A site that mixes opposite charges with exposed hydrophobic groups is awkward to bind, because a side chain that suits one residue can repel or desolvate its neighbour. That is the problem posed by this polymerase beta nucleotidyltransferase domain-containing protein from Thermodesulforhabdus norvegica, whose N-terminal segment alternates acids and bases near several leucines.

Target sequence: MDKERGLQAAIDILKERGAKRIVLFGSTAKGTHGRHSDIDLACEGIPPAQFFKVLGELLFTTGESIDLVDMREVKGTLRRRIEREGVLLYETK

The starting binder, an antibody Fv: VH: EVQLQQSGGELAKPGASVKMSCKSSGYNIAAHFSHWAKQAAGAGLEWIGYIHLGLGIDAYNAAFKGKATLAADKSSSTAYMAAAALTSEDSAVYYCARLSASEKSYWGQGTTLTVSS VL: DVLMTQAPLTLPVSLGDQASISCRSSQAFALGAGIEYLEWYLQKPGQSPALLIYKVSNRGSGVPDRFSGSGSGTDFTLKISRVEAEDLGVYYCFQSFYTPYTFGGGTKLEIK

This is the structural model for those sequences.
């Protein structure tokens, strides 16, 4: 499976499970190579009780190494990095 | 509205290089895959490759490795394809596209490359 | 590479007829949840390709409901229930799961 298919499938699953905003971040978003060059996503709108089920669905369905963070739970340096350096992939209007 | 506007047609001599552009509007080019395809006169479509600035990745059809080079520039919202060592077999219409396997797919109008024999 | 084979290569029809176009792949290409990245495009004379169908059976935005896609595994079909003059052109199937992404050879729909 190509990485384009993996990213698109992840976006589709997140939207279907209630995500209202999806941001790509990490070394890949900056075009630099940090530790783990996998897909790093931040999202808003997924109910907290469903979060780990949704992450499991992403990993199982895509076969990609995906890091998913909930923007309601992220703080400090990571939050500022996502807000400064993230690439918006999806947002409801 | 999403639009892809390609650069004008090119006439080139054998052995030359060309660089064509695809200016996008209505979206953040770094958040999407920019694809390229070739269509020779009277022929079908052939996928060349893609580039994604946000992920920092590209992929090429092996048939075009060494022939085509893809690039993109976020500040100008423009994707580029360069083709080198041109021959008459490179004469074709070249398309840029945003192909996301979803309800909408966007294509540029095509750039015609003619390589003299 | 995934080879995409279309049939027929030329399909002459009368207006109002049903048309059926076949696409066969040299191997299956499904995501773990059974999602198949198979698309259909129409290229009208002098125009860029336009999306008709994505993920086997979903119509693209603004595509009339006379177009339908079906199939699974390695065998896929595009149907047009009642051909109109605006439907004439070359139809391509396209897989976007394995690189290189590949188009079928095309099916020219024309008036007989």

HC and LC mark the binder's heavy and light chains, and numbering runs sequentially along each chain rather than by an antibody scheme. All structures and binding effects here come from computation, and none has been measured.

## Step 1: LC 55 and 101

The edits are K to G at LC position 55 and Y to K at LC position 101, and predicted binding is about the same. LC G55 loses the salt bridge to target D12. LC K101 replaces the tyrosine's hydrogen bonds and packing at target D2 and E4 with salt bridges, but brings a positive charge near target R5. Gains and costs may cancel, and the starting design remains the running best.

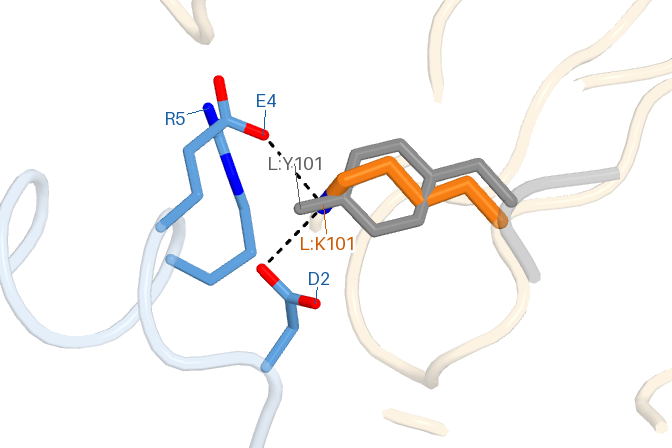
Y to K at LC position 101, with the old side chain gray, the new one orange, and target D2, E4 and R5 blue. The close-ups each come from a single predicted structure, whose polar contacts are dashed; the discussion ignores those that don't recur across predictions.

## Step 2: HC 53

Changing L to S at HC position 53 leaves expected affinity essentially unchanged. Neither residue at this CDR-H2 position holds a lasting contact with the target, which probably explains the indifference. The edit is not kept.

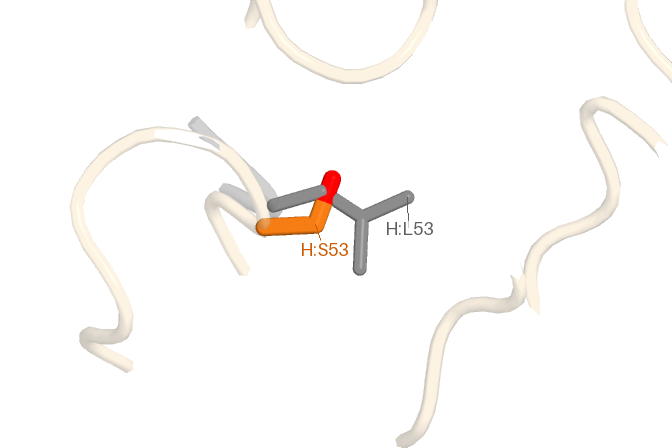
L to S at HC position 53, with no target residue near enough to draw.

## Step 3: LC 97

With F to I at LC position 97, predicted binding hardly moves. This CDR-L3 residue stops packing against target M1 but keeps its backbone-to-backbone hydrogen bond with target D2, which needs no particular side chain. The ring appears dispensable, though the running best retains it.

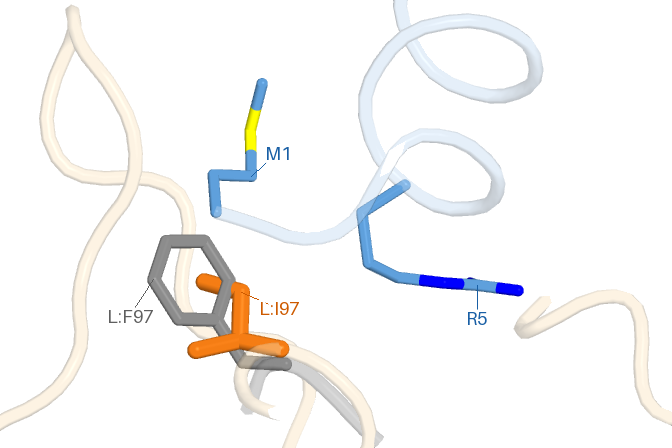
F to I at LC position 97, beside target M1 and R5.

## Step 4: HC 101 and LC 96

Together, A to W at HC position 101 and S to D at LC position 96 are expected to reduce affinity. Beforehand, HC A101 only grazes target R5, and LC S96 makes a backbone hydrogen bond to that arginine. The variant cannot be placed reliably on the target, so its contacts are unknown. Crowding by tryptophan is plausible, but either edit could be responsible, and both are dropped.

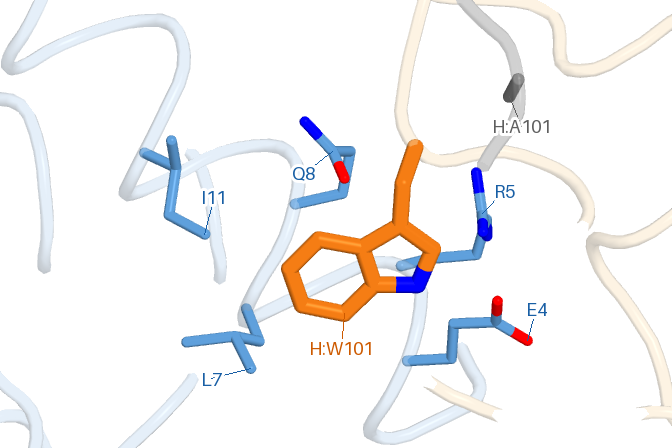
A to W at HC position 101, overlaid on the earlier design's pose, with target E4, R5, L7, Q8 and I11.

## Step 5: HC 35 and 52

This step makes H to R at HC position 35 and H to M at HC position 52, with no appreciable change in predicted binding. HC R35 turns a hydrogen bond to target E4 into a salt bridge, and HC M52 packs against target L7, which the histidine only brushed. HC A101 and E103 also pick up contacts with target Q8. However, HC R35 lies near target R5 and HC E103 near target D12, so repulsion may offset the gains. Neither edit is kept.

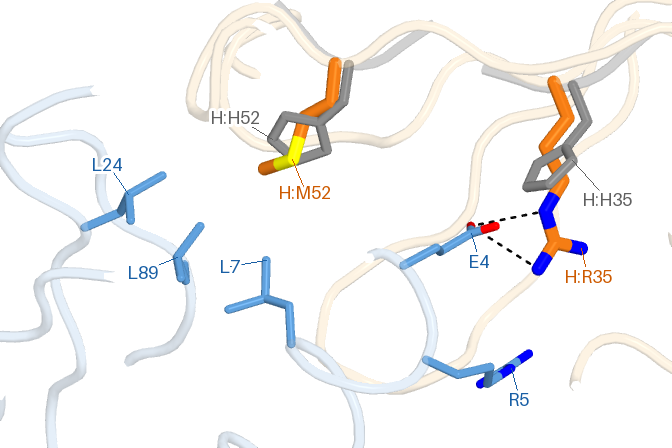
H to R at HC position 35 and H to M at HC position 52, among target E4, R5, L7, L24 and L89.

## Step 6: LC 55

Expected affinity holds steady after K to D at LC position 55. The salt bridge from CDR-L2 to target D12 disappears, and the aspartate finds no stable partner. As step 1 also suggests, this bridge seems to contribute little, which is common when water competes for an ion pair. The lysine stays.

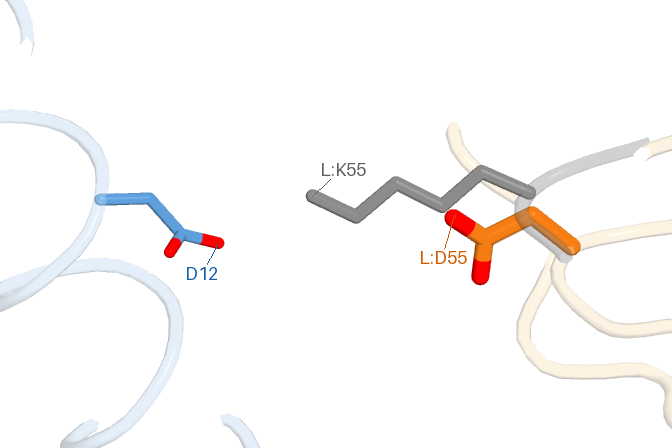
K to D at LC position 55, with target D12.

## Step 7: HC 100

The edit S to A at HC position 100 is expected to enhance affinity, and it becomes part of the running best. In CDR-H3, the serine lightly touches target R5 and Q8, and the alanine does likewise while also grazing target E4. Such faint contacts do not explain the gain. One possibility is that alanine avoids the cost of burying a hydroxyl with no good partner.

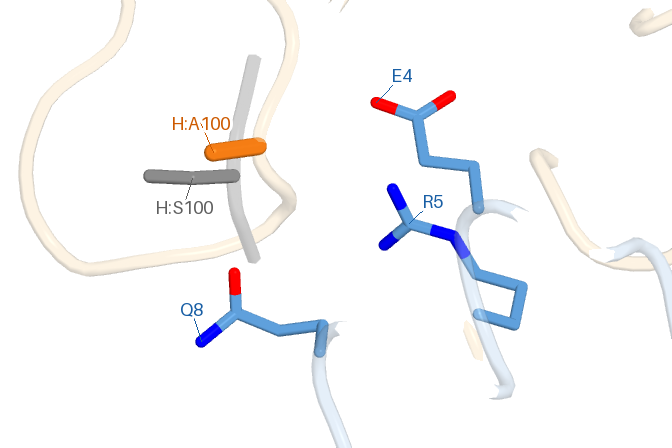
S to A at HC position 100, near target E4, R5 and Q8.

## Step 8: LC 101

Here Y to K at LC position 101 is tried alone, and predicted binding is weaker. Salt bridges to target D2 and E4 again replace hydrogen bonds, while the ring's packing on target D2 goes, as does that of LC T99. Lost packing and the nearby charge of target R5 may outweigh the new attraction in this background. The running best is unchanged.

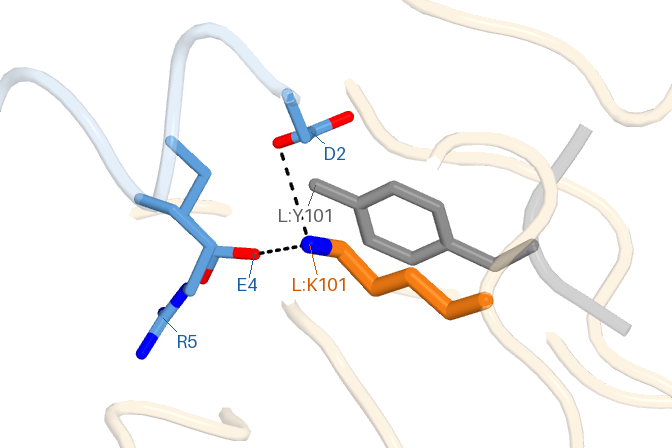
Y to K at LC position 101, facing target D2, E4 and R5.

## Step 9: HC 100 and 101

Predicted binding weakens with A to P at HC position 100 and A to L at HC position 101. HC L101 gains packing and a backbone hydrogen bond at target Q8, while HC P100 only skims target R5 and Q8. Added contacts evidently do not guarantee improvement. Proline may strain the loop or leucine may crowd it, but the two are not separated, and both are discarded.

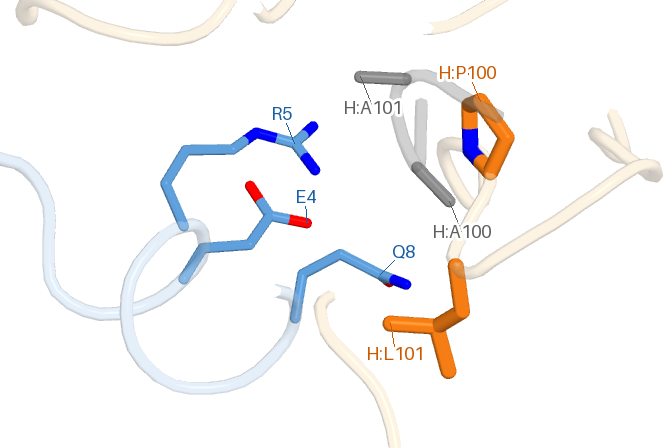
A to P at HC position 100 and A to L at HC position 101, with target E4, R5 and Q8.

## Step 10: HC 58 and LC 101

Pairing D to Y at HC position 58 with Y to N at LC position 101 is expected to reduce affinity. HC position 58 has no persistent target contact before or after. The shorter LC N101 still hydrogen bonds to target D2, but neither packs against it nor bonds to target E4. That is the more visible cause, although an indirect effect of HC Y58 remains possible. Neither edit goes forward.

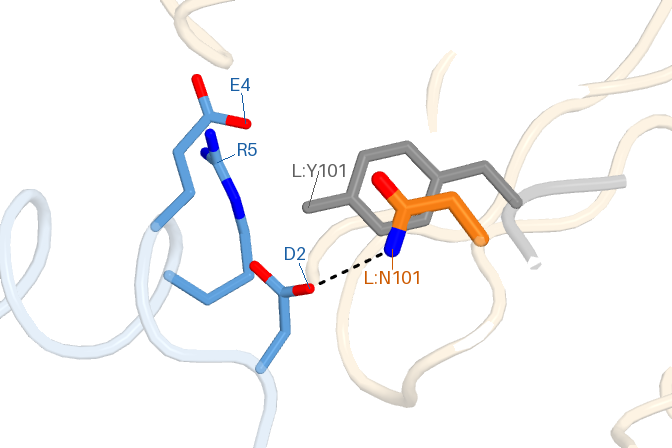
Y to N at LC position 101, alongside target D2, E4 and R5.

## Step 11: HC 57 and LC 101

With I to V at HC position 57 and Y to K at LC position 101, predicted binding is stronger, and both edits enter the running best. HC V57 eases away from target K3, and LC K101 bridges to target D2 and E4, still close to target R5. HC F33 and L55 gain packing on target L7, and HC Y50 on target E4.

This variant differs from that of step 8 only by the valine, so the shorter side chain helps when LC K101 is present. Perhaps it lets the heavy chain settle more closely around the target helix. Whether it would help alongside LC Y101 is untested.

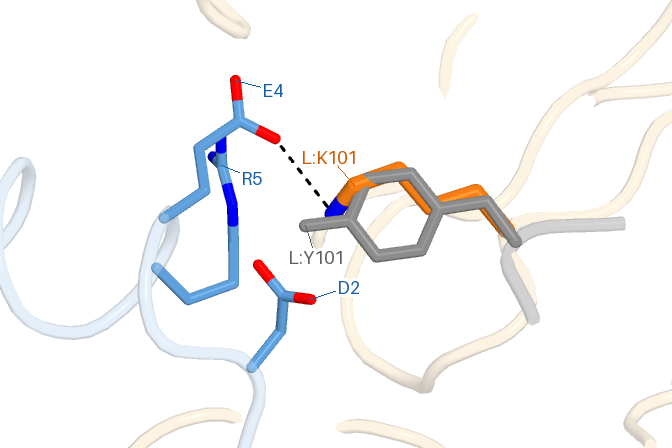
Y to K at LC position 101, shown with target D2, E4 and R5.

## Step 12: HC 33 and 54

The edits F to R at HC position 33 and G to L at HC position 54 are expected to reduce affinity sharply. In the running best, HC F33 rests against target E4 and L7, and HC G54 just reaches target L24 and V87. The variant has no trustworthy bound model. Charge beside a leucine, or bulk where the loop has none, could be to blame, and both edits are rejected.

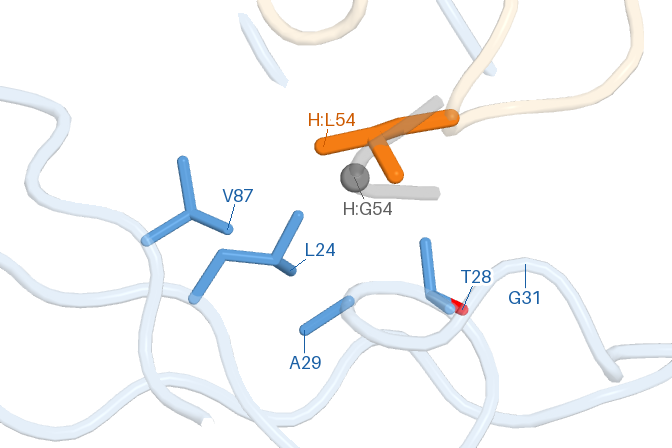
G to L at HC position 54, with target L24, T28, A29, G31 and V87.

## Step 13: HC 34

Predicted binding is much the same after S to T at HC position 34. Although its CDR-H1 neighbours both meet target E4, this position makes no steady contact as either residue, so the extra methyl probably has little to act on. Serine is retained.

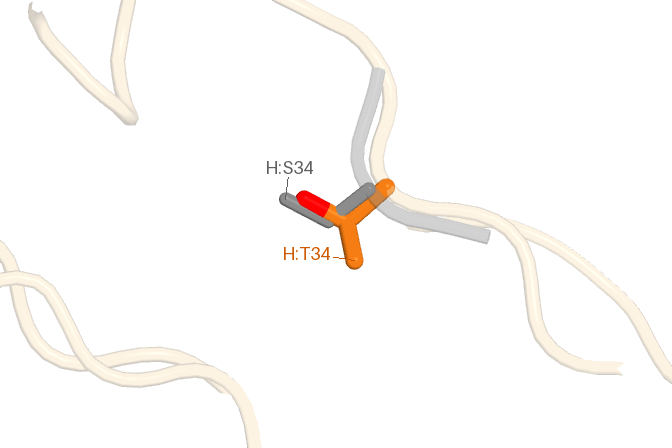
S to T at HC position 34, with no target residue within drawing range.

## Step 14: HC 57 and LC 37

Combining V to I at HC position 57 with Y to F at LC position 37 makes predicted binding far weaker. HC I57 packs against target K3 again. LC F37 keeps the ring's contact with target R5, but LC S96 loses its backbone hydrogen bond there. Steps 8 and 11 already indicate that isoleucine is costly in this background. Removing the hydroxyl may add to the cost, though that edit is never tried alone. Both are dropped.

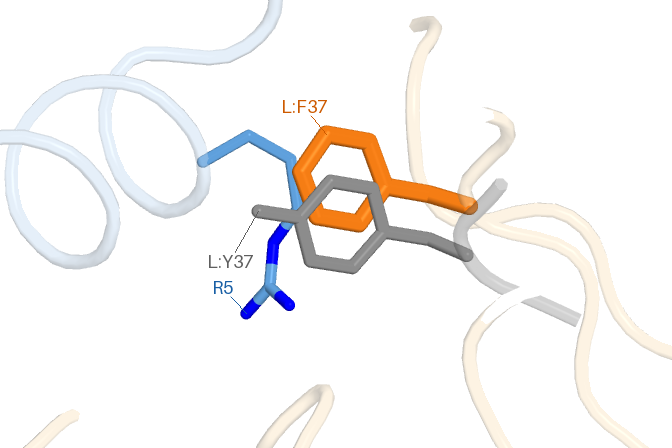
Y to F at LC position 37, next to target R5.

## Step 15: HC 50

On its own, Y to H at HC position 50 is expected to reduce affinity. The tyrosine hydrogen bonds to target D2 and packs against both D2 and E4, whereas histidine scarcely reaches either. HC F33 also loses its packing on target L7. The smaller ring seems too short for this job, and tyrosine stays.

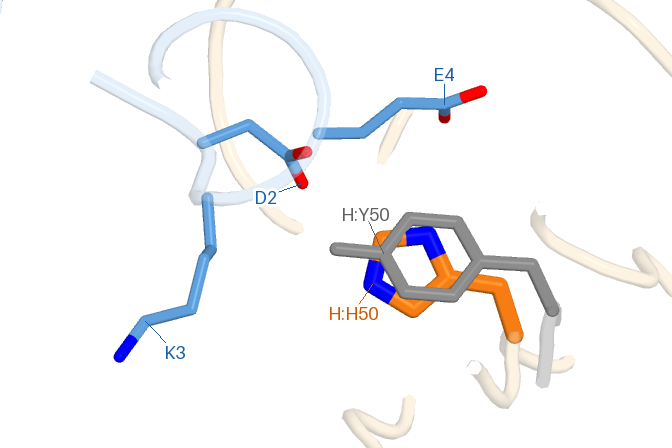
Y to H at HC position 50, by target D2, K3 and E4.

## Step 16: LC 37 and 96

After Y to N at LC position 37 and S to H at LC position 96, predicted binding is weaker. Both positions let go of target R5: LC N37 loses the packing, and LC H96 loses the backbone hydrogen bond, merely brushing target E4. LC L31 and F97 also come away from target M1. New packing of LC F97 on target R5 apparently fails to compensate, and the pair is not kept.

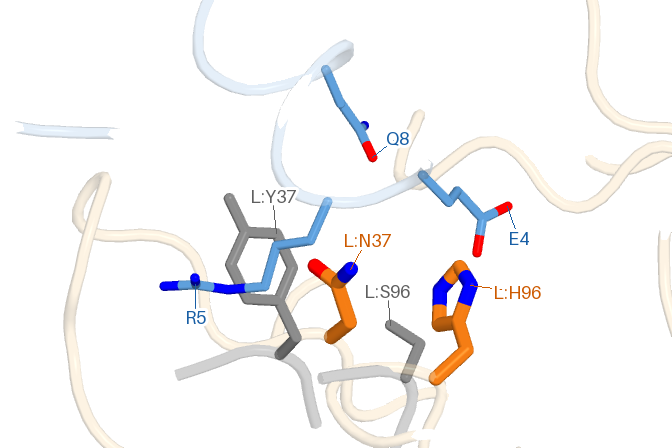
S to H at LC position 96 and Y to N at LC position 37, with target E4, R5 and Q8.

## Step 17: HC 102 and LC 31

The edits S to D at HC position 102 and L to D at LC position 31 are expected to enhance affinity, and both join the running best. LC D31 keeps the contact with target M1 and adds target T61, while LC G32 forms a backbone-to-backbone hydrogen bond with that threonine. LC Y37 gains packing on target M1, and HC A100 on target E4.

Against this, the previously unengaged HC position 102 now puts an acid near target D12, some packing on target L7 and V87 is lost, and so is the LC S96 hydrogen bond. Better seating of CDR-L1 is a plausible explanation, but neither edit can be credited alone.

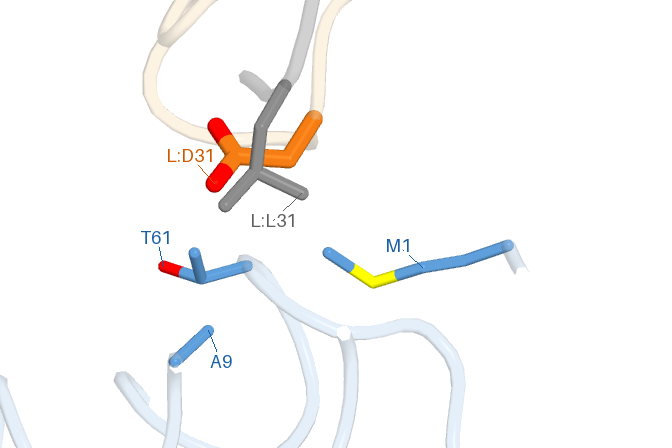
L to D at LC position 31, near target M1, A9 and T61.

## Step 18: HC 33 and LC 37

Predicted binding is much weaker with F to Y at HC position 33 and Y to M at LC position 37. Before the edits, HC F33 packs against target E4, and LC Y37 against target M1 and R5. Afterwards no dependable bound arrangement emerges. An ill-fitting hydroxyl or the loss of a flat ring against arginine could explain it, and neither edit is adopted.

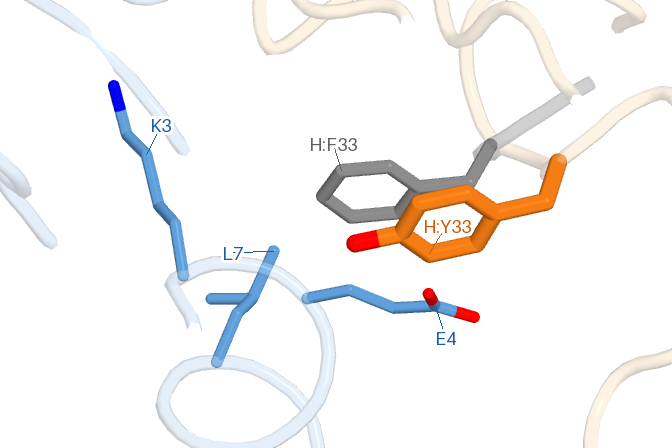
F to Y at HC position 33, with target K3, E4 and L7.

## The final design and what the target wants

The overall best is the design from step 17. It carries I to V at HC position 57, S to A at HC position 100, S to D at HC position 102, L to D at LC position 31 and Y to K at LC position 101. Its predicted binding is far stronger than the starting design's, and its interface is modelled with confidence.

Final sequence: VH: EVQLQQSGGELAKPGASVKMSCKSSGYNIAAHFSHWAKQAAGAGLEWIGYIHLGLGVDAYNAAFKGKATLAADKSSSTAYMAAAALTSEDSAVYYCARLAADEKSYWGQGTTLTVSS VL: DVLMTQAPLTLPVSLGDQASISCRSSQAFADGAGIEYLEWYLQKPGQSPALLIYKVSNRGSGVPDRFSGSGSGTDFTLKISRVEAEDLGVYYCFQSFYTPKTFGGGTKLEIK

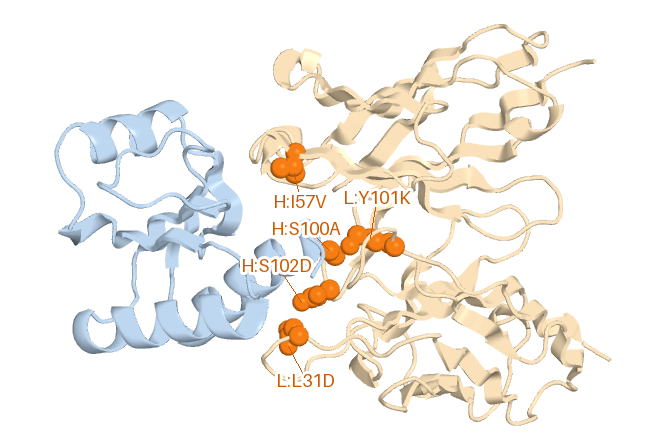
The whole final complex, with the target pale blue, the binder pale orange and the side chains that differ from the start as orange spheres.

The predictions favor a binder centred on target M1 through R5. Around target D2 and E4, they favor tyrosine at HC 50 for reach and hydrogen bonding, supported by HC F33, a donor at HC 35 and the backbone of LC 97. Lysine at LC 101 suits these acids, but it is part of an improvement only with valine at HC 57.

On the flanks, the favored design has LC Y37 against target M1 and R5, HC L55 against target K3, L7 and L24, and CDR-L1 against target T61, with aspartates at LC 31 and HC 102 supported only as a pair. Alanine is preferred to serine at HC 100, while HC 34, HC 53, LC 55 and LC 97 tolerate the substitutions tried.

The predictions argue against shortening HC Y50. With less certainty, since the edits come in pairs, they also discourage replacing HC F33, LC Y37 or LC S96, and adding bulk at HC 54 or HC 101.